# A nanobody against a MoaD/ThiS family protein

The surface this nanobody covers combines two helical stretches with neighboring strands and loops, mixing greasy side chains with lysines and glutamates. The target is a MoaD/ThiS family protein from a Candidatus Lokiarchaeota archaeon.

Target sequence: MSKNKVIQKELIKDKIELEKKAENYINIIVKFLSAWPSAIGNDKTINLSVEKGTSIRELLDFFNEKYGDIFSQVRKKIIILLNSQHVTALDGLDTRVREKDKVVMFLPFEGG

Starting nanobody: QVQLQESGGGLVQAGGSLRLSCAASGTILEFKAVGWYRQAPGKEREFVATISVFDRTDYADSVKGRFTISRDNAKNTVYLQMNSLKPEDTAVYYCAVSLGIRGPNRDEYAYWGQGTQVTVSS

Predicted starting complex, target first:
Amino acid sequence: MSKNKVIQKELIKDKIELEKKAENYINIIVKFLSAWPSAIGNDKTINLSVEKGTSIRELLDFFNEKYGDIFSQVRKKIIILLNSQHVTALDGLDTRVREKDKVVMFLPFEGG
Amino acid sequence: QVQLQESGGGLVQAGGSLRLSCAASGTILEFKAVGWYRQAPGKEREFVATISVFDRTDYADSVKGRFTISRDNAKNTVYLQMNSLKPEDTAVYYCAVSLGIRGPNRDEYAYWGQGTQVTVSS
Repeated sequence: MSKNKVIQKELIKDKIELEKKAENYINIIVKFLSAWPSAIGNDKTINLSVEKGTSIRELLDFFNEKYGDIFSQVRKKIIILLNSQHVTALDGLDTRVREKDKVVMFLPFEGG
Repeated sequence: QVQLQESGGGLVQAGGSLRLSCAASGTILEFKAVGWYRQAPGKEREFVATISVFDRTDYADSVKGRFTISRDNAKNTVYLQMNSLKPEDTAVYYCAVSLGIRGPNRDEYAYWGQGTQVTVSS
């Protein structure tokens, strides 16, 4: 019947629109390895959905905005591995992440 | 997959308070924007409140000063505290969760709960 076909067509259109929006996002894994300030967490692993083309710099900016001064105080000390490679061997902070990339962030040891 | 469960709705007298909860599984709300929407019978669904991944909040003018959105990351839950309730607040309340971490656009909520009924009697 034409009414059922119109309803079915609208449901398919809504699903297609949602799938188009989702295509702009990728899923990455971020790990805060070892000791971090308590508000951030030790050995914390998180799954993030970010826009395609997101850079390491943009990830740091996001965490800086989210955690504030606690993150900014340590930001320059962070060592960043993308899939086990130090980002300085890639494009540095301008390195862009891809689907299923693993970003490991850790702080160098600081003696008392 | 992502599942959202609203709770805390019910019948309350005008001037009363309710706290709605949106508990999630399959996603971590700490890194999502979360919004509350409501729909009264015969009306379009309308925006109520949103909280960004940075804990910045926004409210519809009709609820500003009376409703407060908040999150508890340890419980993976977002709340809507509703005070000074009025009969016009009667609606089904839905929570919605964004696709990613970038700026919540009201049109980018991808996951919706089943809704919880709030009824405010005079």

All structures and effects here are computed predictions, not measurements. Numbering runs sequentially along each chain, with no antibody scheme. Mutations are always in the binder, and each mutant is compared with the parent, the best design so far.

## The target's Lys66 helix and Ser49 strand

Q: What happens on changing isoleucine 28 to threonine in CDR1 and phenylalanine 54 to leucine in CDR2?

A: Predicted binding is about the same, so the parent stays. Neither residue at 28 holds a steady contact. Leu54 still rests against the target's Glu65 and Lys66 but no longer packs on Phe62. Binder Arg56 loses its salt bridge to target Glu65, while binder Ile101 gains target Leu48.

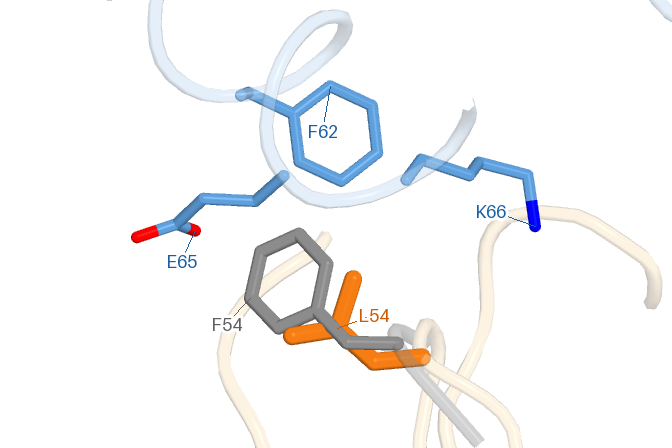
Phenylalanine 54 to leucine beside target Phe62, Glu65 and Lys66, with the old side chain gray, the new orange and the target blue. Here and below, any dashes link polar atoms that lie close in one sampled model; the discussion ignores those that don't recur across predictions.

Q: And phenylalanine 54 to leucine alone?

A: Predicted binding is weaker. The pose shifts, the smaller side chain only grazes target Phe62, and binder Arg56 again loses its salt bridge. Threonine 28 may have offset this cost in the previous mutant.

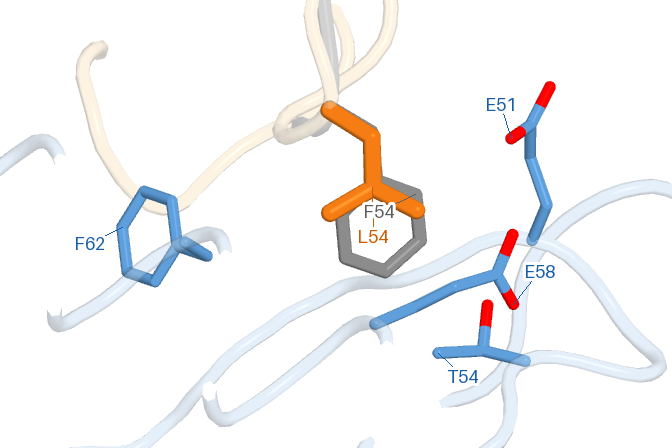
Phenylalanine 54 to leucine near target Glu58 and Phe62, with the old binder overlaid on the new pose.

Q: How does glutamate 30 to valine in CDR1 fare?

A: It is computed to be strongly unfavorable, with no reliable pose. Glu30 forms a salt bridge with target Lys44 and both packs against target Lys66 and makes a backbone hydrogen bond to it. Valine is short and uncharged, probably a poor partner for these lysines.

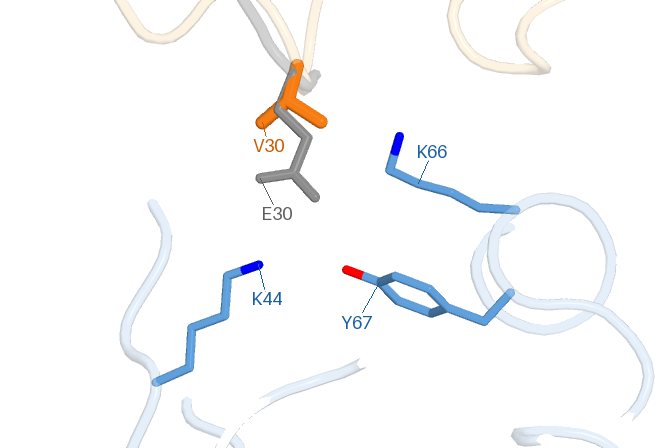
Glutamate 30 to valine, overlaid on the parent's pose near target Lys44, Lys66 and Tyr67.

Q: What about glycine 100 to valine in CDR3?

A: Predicted binding is far weaker, and the complex cannot be modelled with confidence. Gly100 only brushes the target's Tyr25 and Ser49. It may matter because it takes little room and allows backbone angles that valine resists.

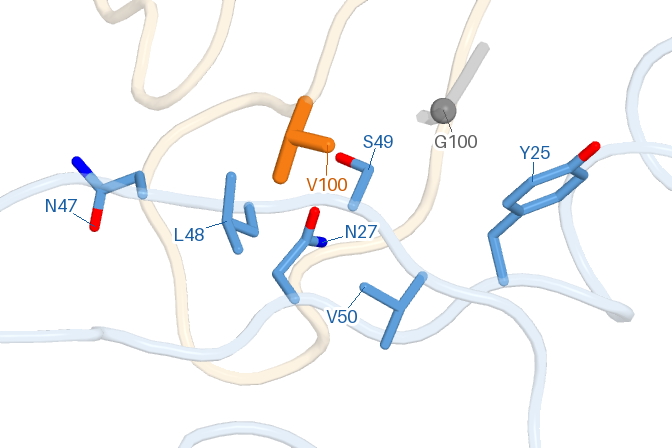
Glycine 100 to valine, overlaid on the parent's pose near target Tyr25 and Ser49.

Q: What follows from phenylalanine 31 to serine, valine 53 to methionine and isoleucine 101 to valine, spanning all three CDRs?

A: The trio is computed to be highly unfavorable and yields no dependable pose. In the parent all three residues pack against target Phe62, with Phe31 also covering target Ile46, Leu48 and Lys66. Disturbing this shared hydrophobic cluster is a likely cause, though no single mutation can be blamed.

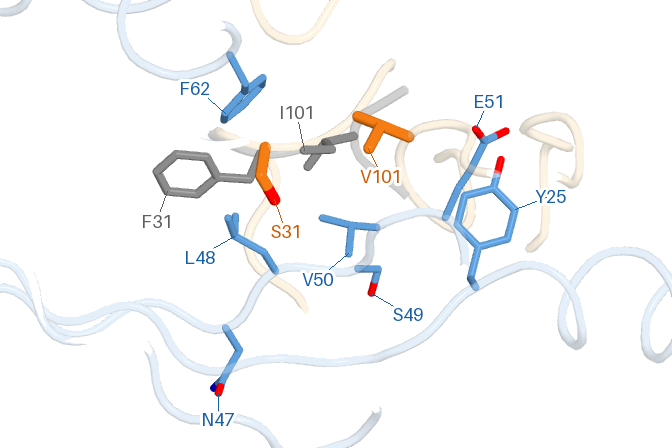
Phenylalanine 31 to serine and isoleucine 101 to valine, overlaid on the parent's pose near target Leu48, Val50 and Phe62.

## CDR3 and the target's Lys21 helix

Q: What do leucine 99 to tryptophan, aspartate 107 to leucine and glutamate 108 to serine do?

A: Predicted binding weakens. Trp99 keeps leucine's contacts with the target's Lys21, Ala22 and Tyr25, and adds hydrogen bonds to its Leu18 and Ser49. However, Leu107 loses the backbone hydrogen bond to target Lys21, and Ser108 makes only glancing contact. Removing two acids near a lysine may outweigh the gains.

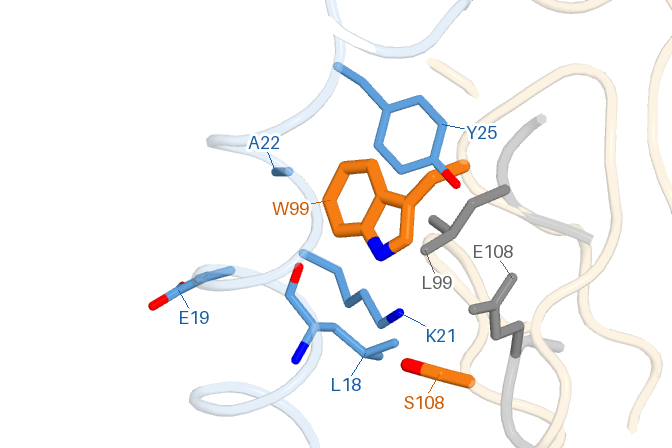
Leucine 99 to tryptophan and glutamate 108 to serine beside target Leu18, Lys21, Ala22 and Tyr25.

Q: What if leucine 99 to tryptophan comes with glycine 100 to glutamate and glutamate 108 to aspartate?

A: Predicted binding is much weaker, with no trustworthy pose. Tryptophan was accommodated in the previous mutant, and Glu108 only skims the target, so suspicion falls on replacing Gly100.

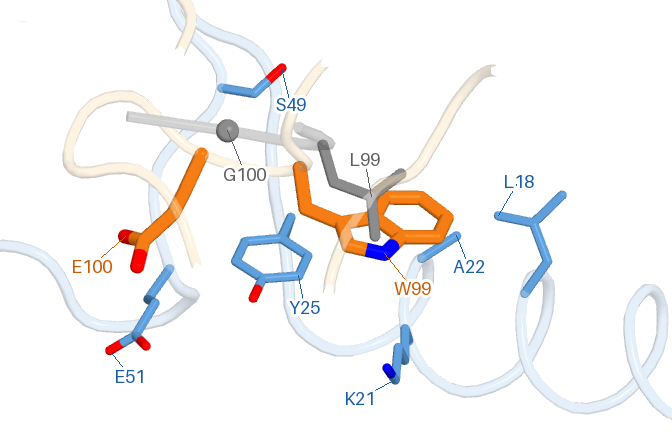
Leucine 99 to tryptophan and glycine 100 to glutamate near target Lys21, Tyr25 and Ser49.

## The rim of the interface

Q: How does isoleucine 28 to threonine fare with proline 104 to threonine in CDR3?

A: Predicted binding is stronger, and this mutant becomes the parent. Neither position touches the target steadily, before or after, but binder Arg102 gains a salt bridge to target Glu65. Removing proline may let the loop settle differently, though the two mutations cannot be separated.

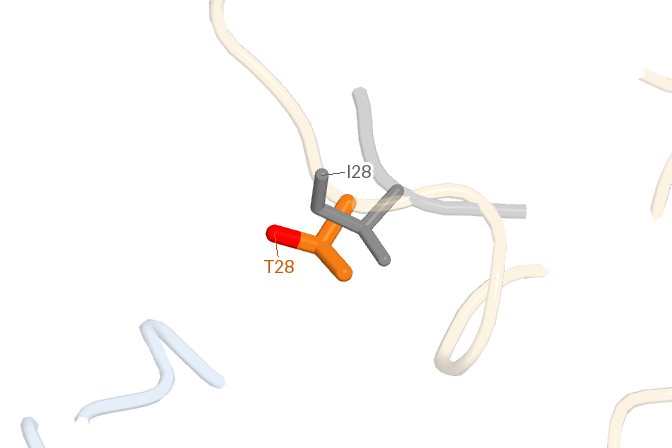
Isoleucine 28 to threonine, with no target residue near enough to draw.

Q: What about lysine 32 to asparagine in CDR1?

A: The mutation is computed to be favorable and is carried forward. Asn32 gives up lysine's hydrogen bond to target Ser49, and the pose shifts. Binder Thr28 now packs against target Ile46 and hydrogen bonds with the backbone of Asn47, including a backbone-to-backbone pairing.

This fit along the strand apparently outweighs losing the contacts of binder Phe54, Arg56 and Leu99 with target Phe62, Glu65 and Lys21, respectively.

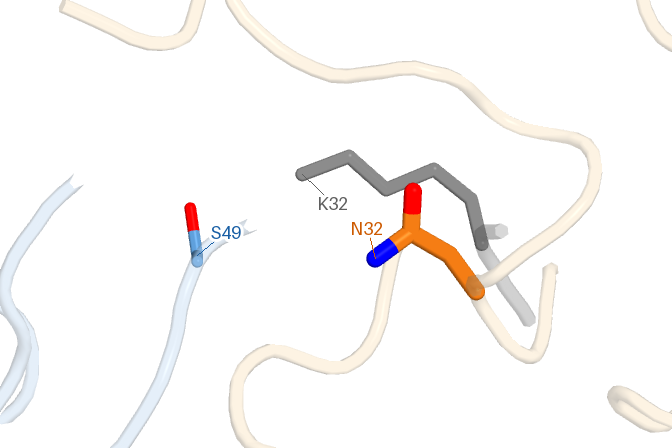
Lysine 32 to asparagine beside target Ser49.

## Around the target's Phe62

Q: What comes of arginine 102 to valine and tyrosine 111 to isoleucine, both in CDR3?

A: Predicted binding is far weaker. Arg102 has a salt bridge to target Glu58 and a backbone hydrogen bond to Glu51. In the shifted pose, Val102 instead lies against the target's Val50, Leu59 and Phe62, while binder Ile101 loses its hold on target Val50 and Glu51. Ile111 also loses tyrosine's contact with target Ala22. The new greasy contacts seem a poor trade.

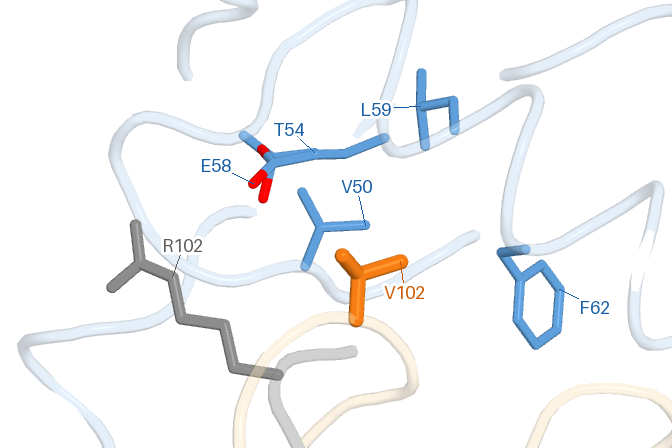
Arginine 102 to valine near target Val50, Glu58, Leu59 and Phe62, with the old binder overlaid on the new pose.

Q: How does phenylalanine 54 to leucine do alongside serine 98 to leucine in CDR3?

A: Predicted binding is essentially unchanged, and the parent stays. Leu54 keeps target Lys66 but lets go of Glu65, while position 98 has no steady contact either way. Binder Ile101 gains target Thr54, and binder Arg106 loses a salt bridge to target Glu65. The ring at 54 may matter less now that it has left target Phe62.

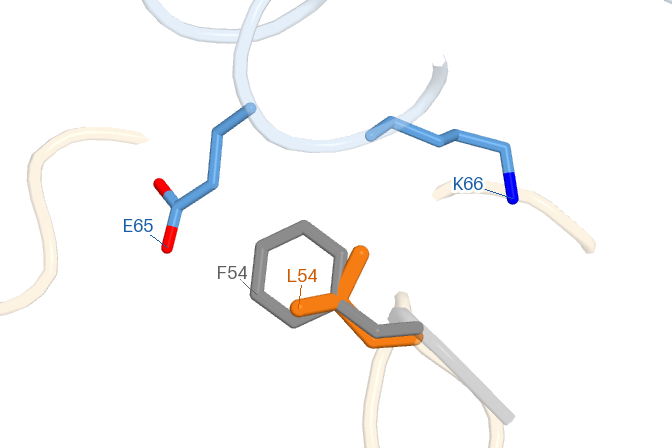
Phenylalanine 54 to leucine beside target Glu65 and Lys66.

Q: What about phenylalanine 31 to glutamate with arginine 102 to histidine?

A: The pair is computed to be very unfavorable, and no convincing pose emerges. Phe31 nestles among the target's Ile46, Leu48, Phe62, Phe63 and Tyr67, where burying a charge should be costly. Histidine, shorter and mostly neutral, is unlikely to preserve the salt bridge to target Glu58. Either mutation could be responsible.

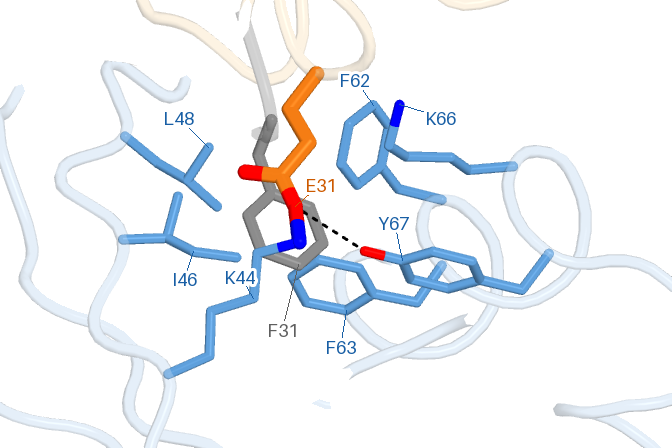
Phenylalanine 31 to glutamate among target Ile46, Leu48, Phe62, Phe63 and Tyr67.

Q: What happens with phenylalanine 54 to leucine, serine 98 to leucine and glutamate 108 to arginine?

A: Predicted binding is stronger, and all three pass into the new parent. The two leucines together were neutral, which points to Arg108 in this background. It gives up glutamate's salt bridge to target Lys21 and only brushes Tyr25 and Glu51, so its effect is probably indirect.

The pose shifts, and binder Tyr109 now packs on the target's Lys21 and Ala22, with a backbone hydrogen bond to Tyr25. Binder Asn105 and Arg106 lose their links to target Glu51 and Glu65, respectively.

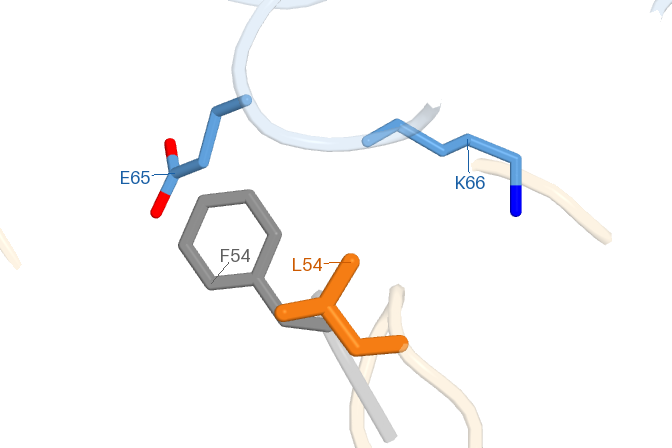
Phenylalanine 54 to leucine, with target Glu65 and Lys66 alongside.

## CDR3 along the target's Tyr25 and Ser49

Q: How does leucine 99 to lysine fare?

A: It is computed to be unfavorable. Leu99 packs against the target's Tyr25 and Ser49, whereas lysine keeps only Tyr25 as the pose shifts. A flexible, charged chain probably fills this spot less well.

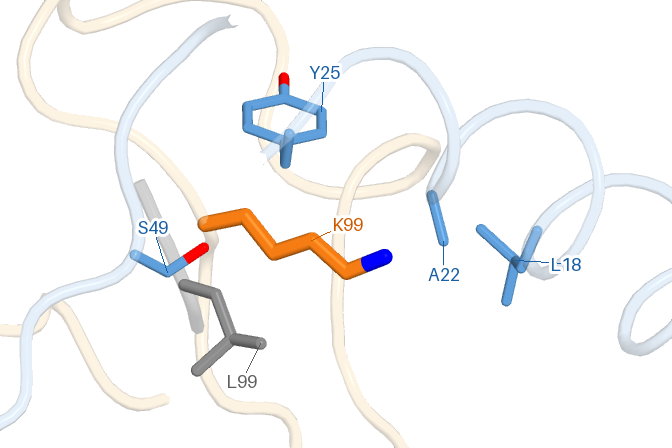
Leucine 99 to lysine near target Ala22, Tyr25 and Ser49.

Q: What about leucine 99 to isoleucine, glycine 100 to proline and tyrosine 109 to glycine?

A: Predicted binding is much weaker, in a different pose. Ile99 has no steady contact, and Gly109 forfeits the ring's packing on the target's Leu18, Lys21, Ala22 and Tyr25. Pro100 lies against target Tyr25, Ile26 and Asn27 but loses glycine's backbone pairing with Ser49, perhaps because proline has no amide hydrogen. Each could contribute.

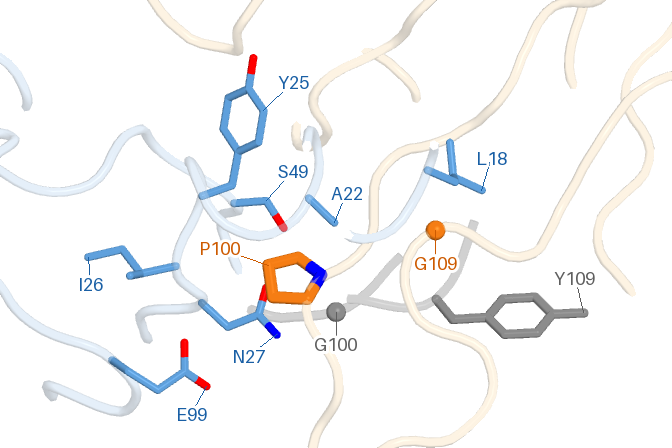
Glycine 100 to proline and tyrosine 109 to glycine near target Leu18, Tyr25 and Ser49, with the old binder overlaid on the new pose.

Q: What do leucine 54 to histidine and glycine 100 to leucine do?

A: They are computed to be strongly unfavorable. His54 trades packing on target Lys66 for a hydrogen bond to its backbone. Leu100 loses the pairing with target Ser49, and in the shifted pose binder Ile101 lets go of target Glu51 and Leu59. A side chain at 100 may push the loop off the strand.

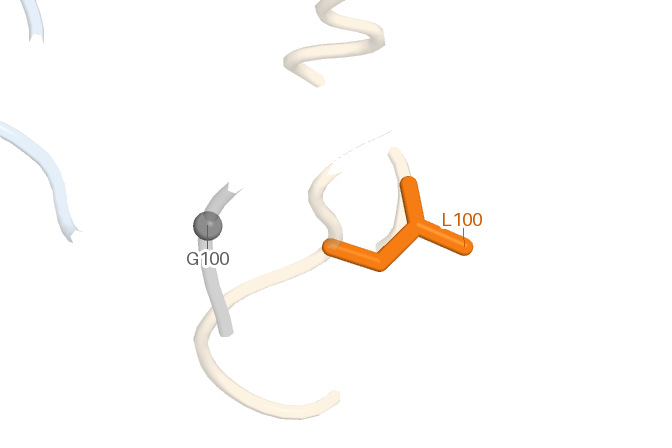
Glycine 100 to leucine, with the old binder overlaid on the new pose and no target residue near enough to draw.

Q: And leucine 99 to aspartate with arginine 102 to glutamine?

A: Predicted binding is far weaker, and the nanobody docks differently. Asp99 merely grazes target Asn27, while Gln102 keeps none of arginine's contacts with the target's Glu51, Gly53 and Glu58. Losing a hydrophobic contact and a salt bridge together plausibly unseats the loop.

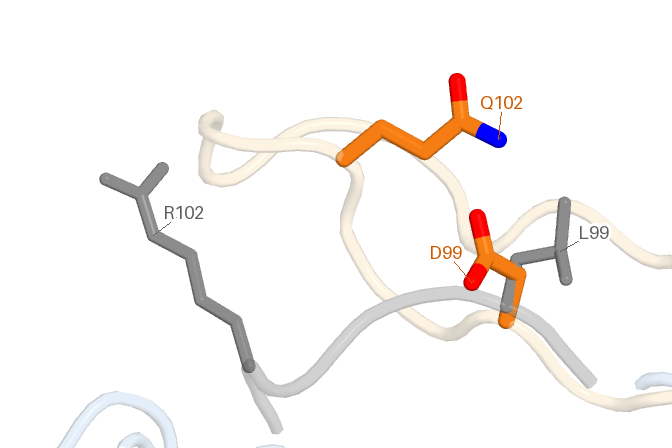
Arginine 102 to glutamine and leucine 99 to aspartate, with the old binder overlaid on the new pose and no target residue near enough to draw.

Q: What follows from glutamate 30 to tyrosine, glycine 100 to tyrosine and tyrosine 109 to tryptophan?

A: The combination is computed to be highly unfavorable, leaving no credible pose. It removes the acid paired with target Lys44 and the glycine paired with target Ser49, both already sensitive to single mutations. Trp109 therefore cannot be judged separately.

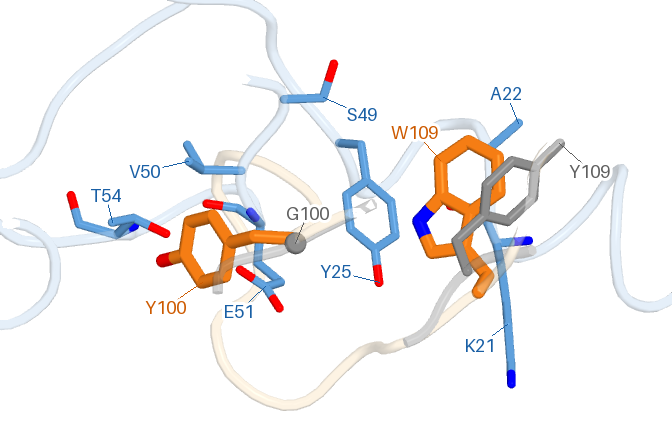
Tyrosine 109 to tryptophan and glycine 100 to tyrosine, overlaid on the parent's pose near target Lys21, Tyr25 and Ser49.

## What this target wants

The best design carries Thr28, Asn32, Leu54, Leu98, Thr104 and Arg108. Its interface is modelled with confidence, and its predicted binding is far stronger than the starting nanobody's.

Final nanobody: QVQLQESGGGLVQAGGSLRLSCAASGTTLEFNAVGWYRQAPGKEREFVATISVLDRTDYADSVKGRFTISRDNAKNTVYLQMNSLKPEDTAVYYCAVLLGIRGTNRDRYAYWGQGTQVTVSS

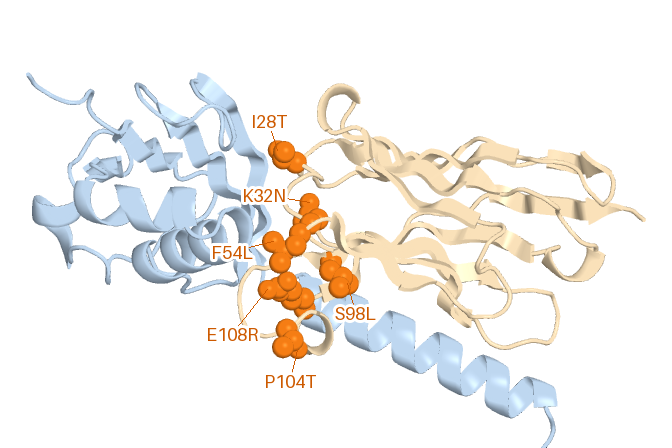
The final complex, with the target pale blue, the binder pale orange and the mutated side chains as orange spheres.

The predictions favor hydrophobic side chains at the center: the binder's Phe31 among target Ile46, Phe62, Phe63 and Tyr67, and its Ile101 against target Val50, Leu59 and Phe62. Binder Leu99 and Tyr109 cover target Tyr25, while binder Val53 and Leu54 rest on target Lys66.

They also favor opposite charges at the flanks, with binder Glu30 facing target Lys44 and binder Arg102 facing target Glu58. Along the target's strand, backbone pairings join binder Thr28 to target Asn47 and binder Gly100 to target Ser49.

The predictions argue against replacing Gly100, putting a charge at binder position 99 or removing the one at 30. Mutants that replace binder Phe31 or Arg102 also fare poorly, though always alongside other mutations. The computed gains come from changes at the rim, which seem to let neighboring residues fit better even at the cost of a hydrogen bond or salt bridge.